# Designing a minibinder for a bacterial HPt domain-containing protein

The binder covers a helical surface of a bacterial HPt domain-containing protein, where aliphatic side chains and phenylalanines lie among glutamates, an aspartate and a few other polar residues. The 73-residue minibinder meets this surface with its second and third helices.

Target sequence: MIDWRRVNELKDEIGEEDFGEVAEIFLEEVDEVIARLRSSPDPALYEQDMHFLKGSALNLGFRGLSEICGQNETDAANGQGHQIQLEPVFTTYEQSKLEFMTKC

Starting design: SQRPIDEARRRLREEIPSPAIAEYAVRFFERALAAGIEAERAAGREVTPEVVDRVAEKYARIALLMFGPPPNQ

A model of the two together, with the target as the first chain:
Amino acid sequence: MIDWRRVNELKDEIGEEDFGEVAEIFLEEVDEVIARLRSSPDPALYEQDMHFLKGSALNLGFRGLSEICGQNETDAANGQGHQIQLEPVFTTYEQSKLEFMTKC
Amino acid sequence: SQRPIDEARRRLREEIPSPAIAEYAVRFFERALAAGIEAERAAGREVTPEVVDRVAEKYARIALLMFGPPPNQ
Repeated sequence: MIDWRRVNELKDEIGEEDFGEVAEIFLEEVDEVIARLRSSPDPALYEQDMHFLKGSALNLGFRGLSEICGQNETDAANGQGHQIQLEPVFTTYEQSKLEFMTKC
Repeated sequence: SQRPIDEARRRLREEIPSPAIAEYAVRFFERALAAGIEAERAAGREVTPEVVDRVAEKYARIALLMFGPPPNQ
């Protein structure tokens, strides 16, 4: 679910003493997108939202989330946005975030 | 001094192709910078223009790392 090699690369680049706060601030930005998707989903924005979540997931090593969002981005770009179910995005994000916060 | 901060915002908007993602990166940068300046004050260090420049450059680089193109796979 998480690519820990990528996480360790980020820790090395950022520094262990700063990493926790940097990650927390970064996840607050992701949380805002997730919260909007929960409360006010807008299919016209799905391609853009899934693109952001895919990129954010890849950069933080949330591999499971990046795969789901990548498929959703492709579906939205191909006019298949009606097939997108957001619950797998929410569930995978929350599981990944919990694992990340527990092991960091 | 706002000049290093304005330069960082410009850099983020120029280097991140998606305008929507660039705005998330700018917000991240501003939040991280504020926290970094507060950490300097909490450590008892004077917040000079040189400190602001250093902290702004640090978090501009981190913002590009977190919001920019993923590293090569």

All structures and outcomes here are computed rather than measured, so treat each effect on binding as a plausible guess.

## 1. I62K

I62K makes predicted affinity much lower than that of the starting design. The isoleucine, on binder helix 3, rests against target I14, whereas the lysine variant cannot be placed reliably on the target. Putting a charge against a hydrophobic side chain is probably costly, and I62 stays.

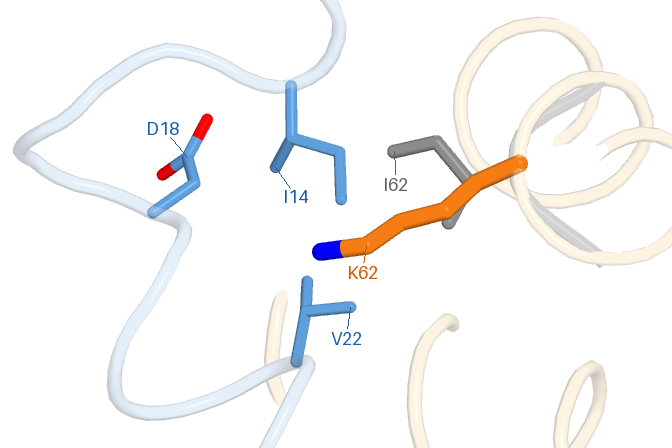
I62K laid onto the earlier pose, with the old side chain gray, the new one orange and target I14, D18 and V22 blue. Only one of the repeated predictions is pictured each time, with dashes for its possible hydrogen bonds; the text goes by what most predictions agree on, which may be fewer bonds.

## 2. R31E and R61V

With R31E and R61V, predicted affinity is lower, so neither is kept. On helix 2, R31 touches target I25 and forms salt bridges with E29 and E32. On helix 3, R61 engages both the carboxylate and the backbone of target E13. The variant's pose is uncertain. Removing positive charge beside these glutamates is a likely cause, though the blame cannot be divided between the edits.

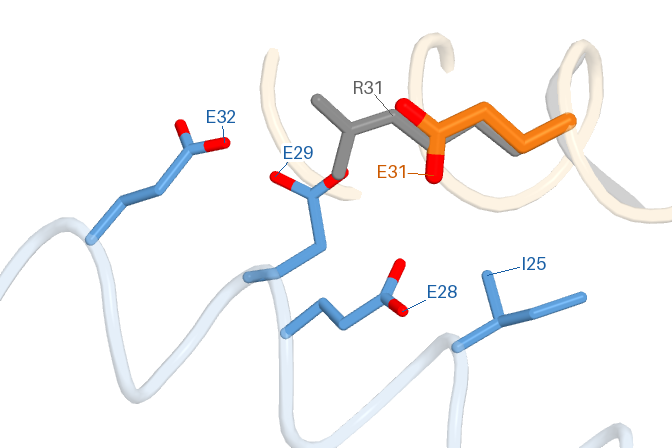
R31E laid onto the earlier pose, beside target I25, E28, E29 and E32.

## 3. M66L

M66L, on helix 3, gives much higher predicted affinity. Methionine touches target L10 and F26, and its backbone hydrogen bonds to target N59. Leucine keeps F26 and the hydrogen bond but gives up L10, so the contacts alone don't explain the gain. Perhaps the branched, less flexible side chain loses less freedom on settling into place. This becomes the best design so far.

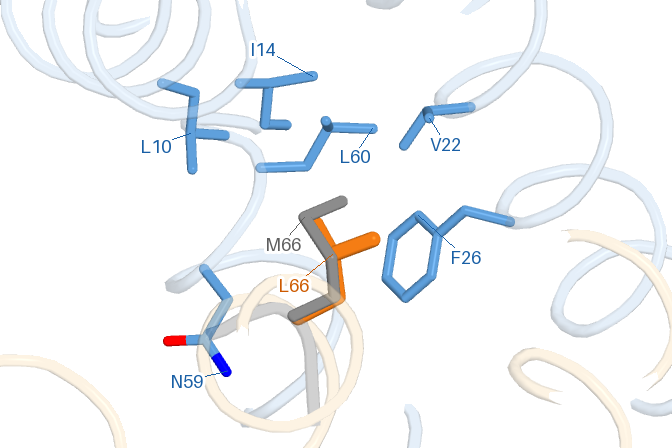
M66L among target L10, I14, V22, F26, N59 and L60.

## 4. L66F and F67K

Combining L66F with F67K leaves predicted affinity much lower. Both original residues lie against target F26, and F67 also reaches target E29 and F52. No dependable pose emerges for the variant. A ring at 66 may crowd the site, or lysine at 67 may suit its aromatic neighbours poorly. Both edits are dropped.

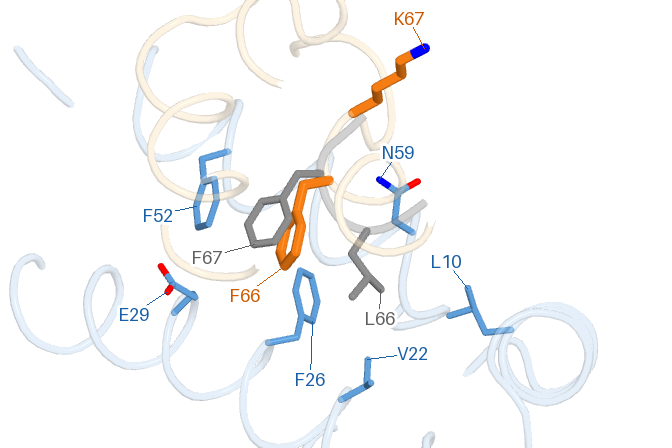
L66F and F67K laid onto the earlier pose, near target L10, V22, F26, E29, F52 and N59.

## 5. F67V

For F67V alone, predicted affinity is much lower. Valine still touches target F26 but no longer reaches E29 or F52. Meanwhile, binder Y24 leaves target V33 for F26 and E29. Being hydrophobic is apparently not enough at 67, where the ring's reach seems needed to span the target phenylalanines. F67 stays.

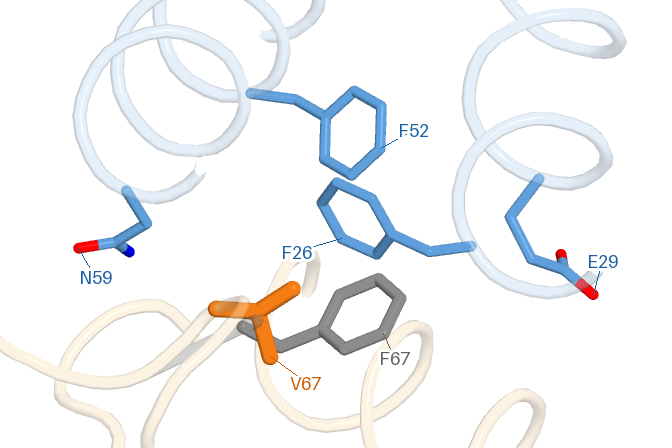
F67V with target F26, E29, F52 and N59.

## 6. L65K

L65K, on helix 3, results in lower predicted affinity. Lysine keeps the leucine's contact with target E13 and adds a salt bridge to it. However, binder R61 loses its hydrogen bond to the E13 backbone, and binder I62 loses target V22. The new charge pair may not repay the disturbance around it, and leucine is retained.

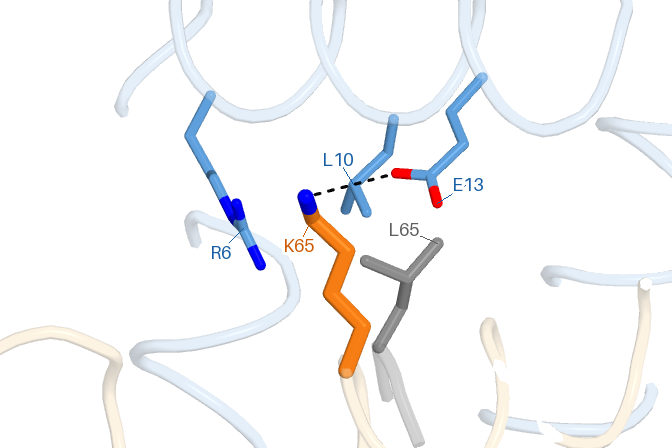
L65K beside target R6, L10 and E13.

## 7. Y24I and I62A

Y24I and I62A together bring higher predicted affinity. On helix 2, tyrosine touches target V33 and F52, while isoleucine touches E29 and F52. Alanine at 62 keeps target I14 and lets go of V22. Elsewhere, binder R31 trades target E32 for E28, binder R61 gains a salt bridge with E13, and the backbone of binder L65 hydrogen bonds to target R6.

Smaller side chains may let the helices settle more comfortably, but neither edit can be credited alone. Both carry forward.

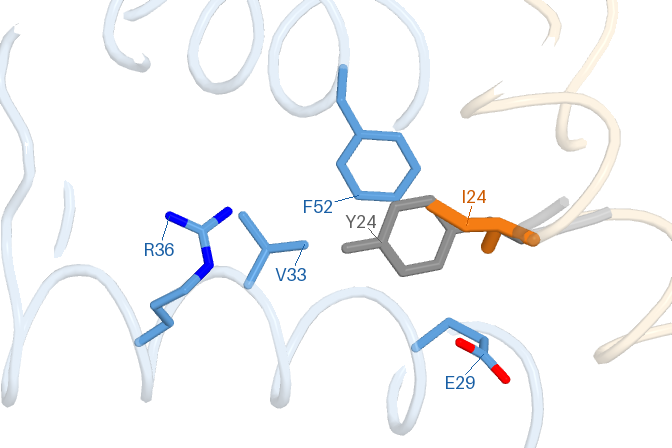
Y24I near target E29, V33, R36 and F52.

## 8. L65V and L66Y

With L65V and L66Y, predicted affinity is much lower than for the best design so far. The leucines cover target L10, E13 and F26, with backbone hydrogen bonds to target R6 and N59. The variant's placement is unreliable. Valine is shorter and less suited to a helix, while tyrosine adds bulk and a hydroxyl, so either could be responsible. Both leucines stay.

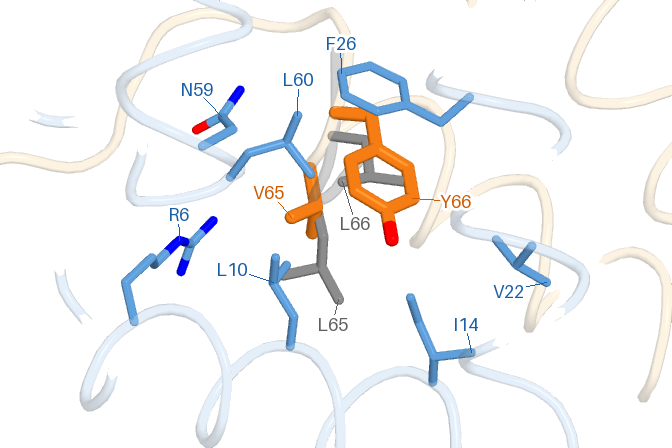
L66Y and L65V with target R6, L10, I14, V22, F26, N59 and L60.

## 9. K58E

The charge reversal K58E, on helix 3, gives lower predicted affinity. Lysine forms a salt bridge with target D18, whereas glutamate puts a like charge beside it. Binder L65 also loses touch with target L10. Repulsion is the simplest reading, and the edit is discarded.

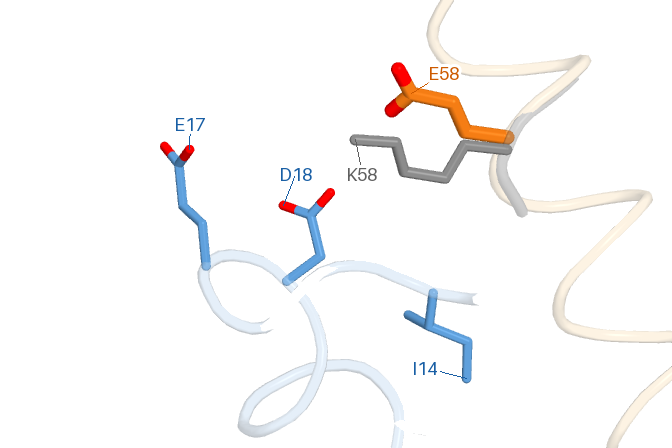
K58E beside target I14, E17 and D18.

## 10. Q2E and L66M

Pairing Q2E with L66M makes predicted affinity lower. Position 2, on helix 1, has no lasting contact with the target as either residue. Methionine at 66 keeps target F26 and N59 and regains L10, while binder L65 loses L10. Since this reverses design 3, methionine is the likelier cause. Neither edit is kept.

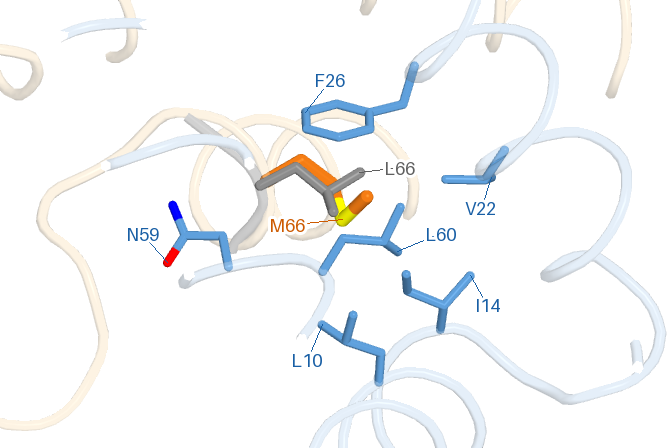
L66M among target L10, I14, V22, F26, N59 and L60.

## 11. K58H

K58H yields higher predicted affinity. In place of lysine's salt bridge, histidine hydrogen bonds to target D18, and it also lies against target I14 and hydrogen bonds to its backbone. Binder L65 loses target L10. A compact polar ring plausibly suits this boundary between hydrophobic and acidic surface, and H58 joins the best design so far.

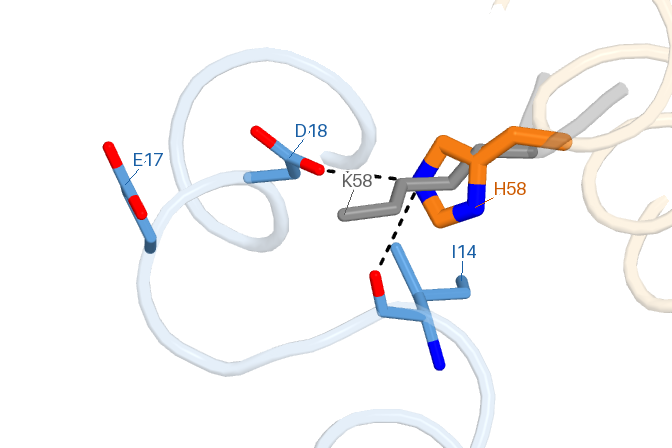
K58H with target I14, E17 and D18.

## 12. H58D

After H58D, predicted affinity is lower. Aspartate holds none of histidine's contacts with target I14 and D18, although binder R31 now leans on target E28. Together with K58E, this suggests that an acid is a poor neighbour for D18. Histidine stays.

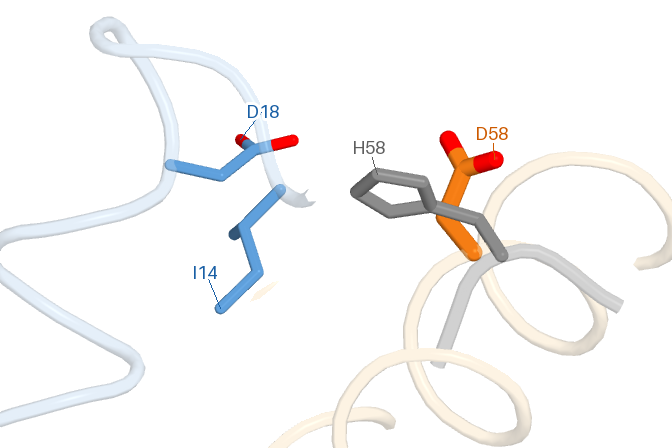
H58D near target I14 and D18.

## 13. R27Y and L66T

The design with R27Y and L66T has much lower predicted affinity. R27, on helix 2, pairs with target E29, and L66 sits against target F26 while bonding to N59. The new pose is too uncertain to read. Tyrosine removes a charge and threonine offers less hydrophobic surface, so either may hurt. Both are set aside.

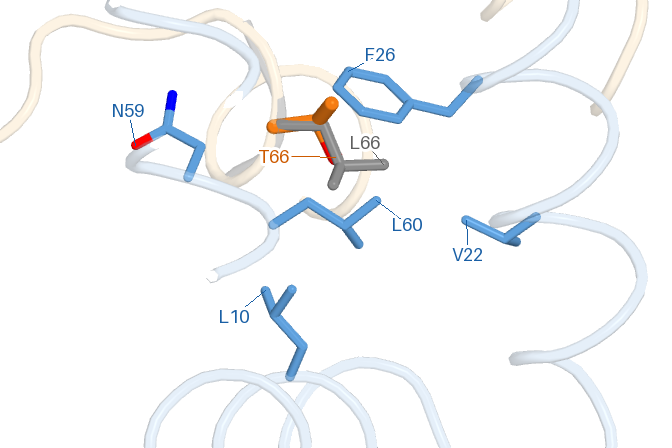
L66T laid onto the earlier pose, with target L10, V22, F26, N59 and L60.

## 14. Q2E

Q2E alone leaves predicted affinity essentially unchanged. Neither glutamine nor glutamate engages the target consistently, which supports L66M as the cause of the drop in design 10. The best design so far keeps Q2.

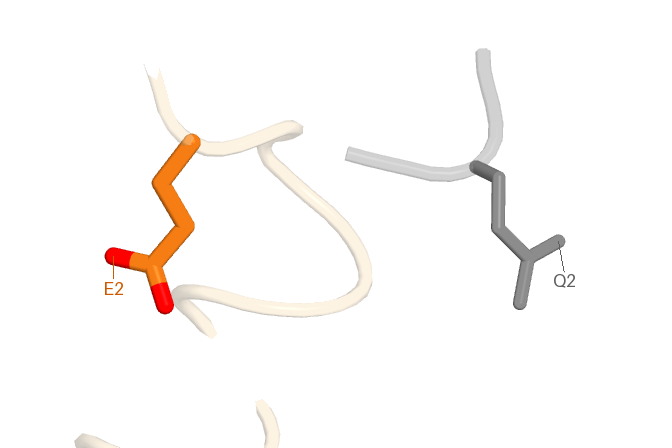
Q2E with the old binder laid onto the new pose and no target residue close enough to draw.

## 15. I24R and I37V

With I24R and I37V, predicted affinity is higher. Arginine preserves isoleucine's packing against target E29 and F52 and adds salt bridges to E29 and E32, while binder R31 gives up its bridge to E29. Position 37, also on helix 2, has no persistent target contact before or after. Arginine's long stem and charged tip make it the likelier contributor, but it isn't tested alone. Both edits carry forward.

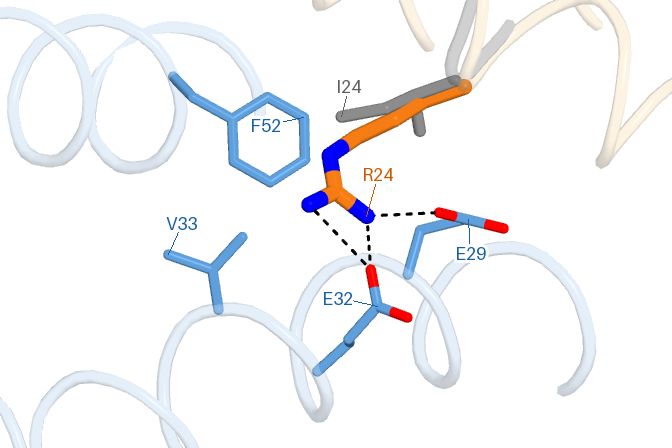
I24R with target E29, E32, V33 and F52.

## 16. Y59R

Y59R, on helix 3, gives higher predicted affinity and is kept. Like tyrosine, arginine touches target V22, but it also forms salt bridges with target D18 and E21, which probably explains the gain.

Other contacts shift too. Binder A35 meets target E21, binder R31 regains E29 but leaves I25, and binder H58 loses its hydrogen bond to D18. Binder R24 stops packing against target E29, though their salt bridge remains, and comes near the like charge of target R36.

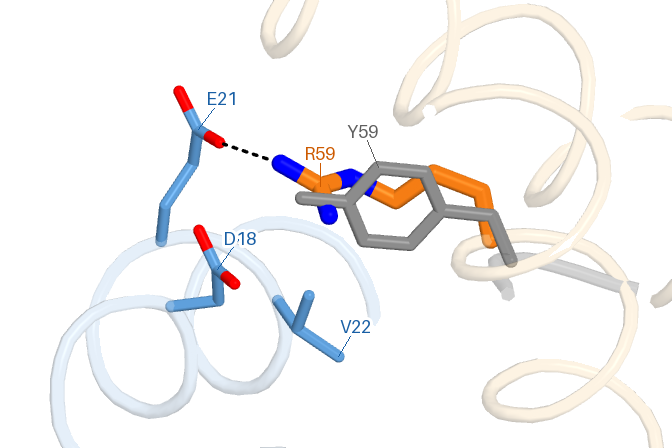
Y59R beside target D18, E21 and V22.

## The best design overall

Design 16 ranks highest, carrying Y24R, I37V, K58H, Y59R, I62A and M66L relative to the start. Its predicted affinity is much higher than the starting design's, and its interface is modelled with confidence.

Final sequence: SQRPIDEARRRLREEIPSPAIAERAVRFFERALAAGVEAERAAGREVTPEVVDRVAEHRARAALLLFGPPPNQ

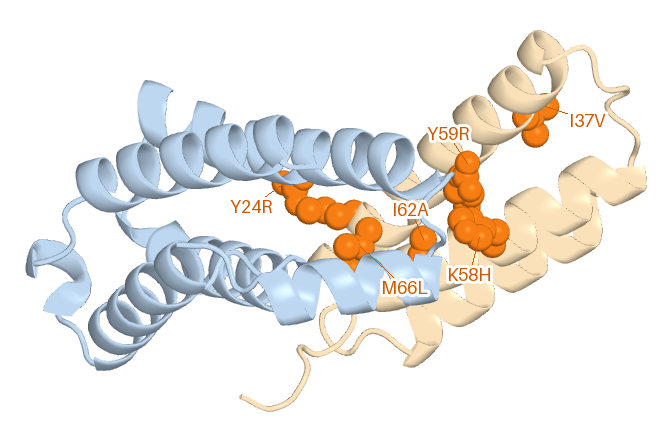
The final complex, with the target pale blue, the binder pale orange and the side chains that differ from the start as orange spheres.

## What this target wants from a binder

The predictions favor a hydrophobic centre on binder helix 3: leucine at 65 against target L10 and E13, leucine at 66 against F26, and phenylalanine at 67 spanning F26 and F52. Alanine at 62 is enough to touch target I14. Binder I21, F28 and the C-terminal loop add contacts, though no edit tests them.

Around that centre, they favor side chains that both pack and complement the target's acids: histidine at 58, arginine at 59 and probably arginine at 24, with binder R27 and R31 supplying further salt bridges.

They disfavor acids at 58, lysine at 62 or 65, methionine at 66 and valine at 67. Aromatics or threonine at 66, and replacing the arginines at 27, 31 or 61, also fare poorly, though only in paired edits. Positive charge seems to help where it reaches a carboxylate while leaving the hydrophobic centre intact.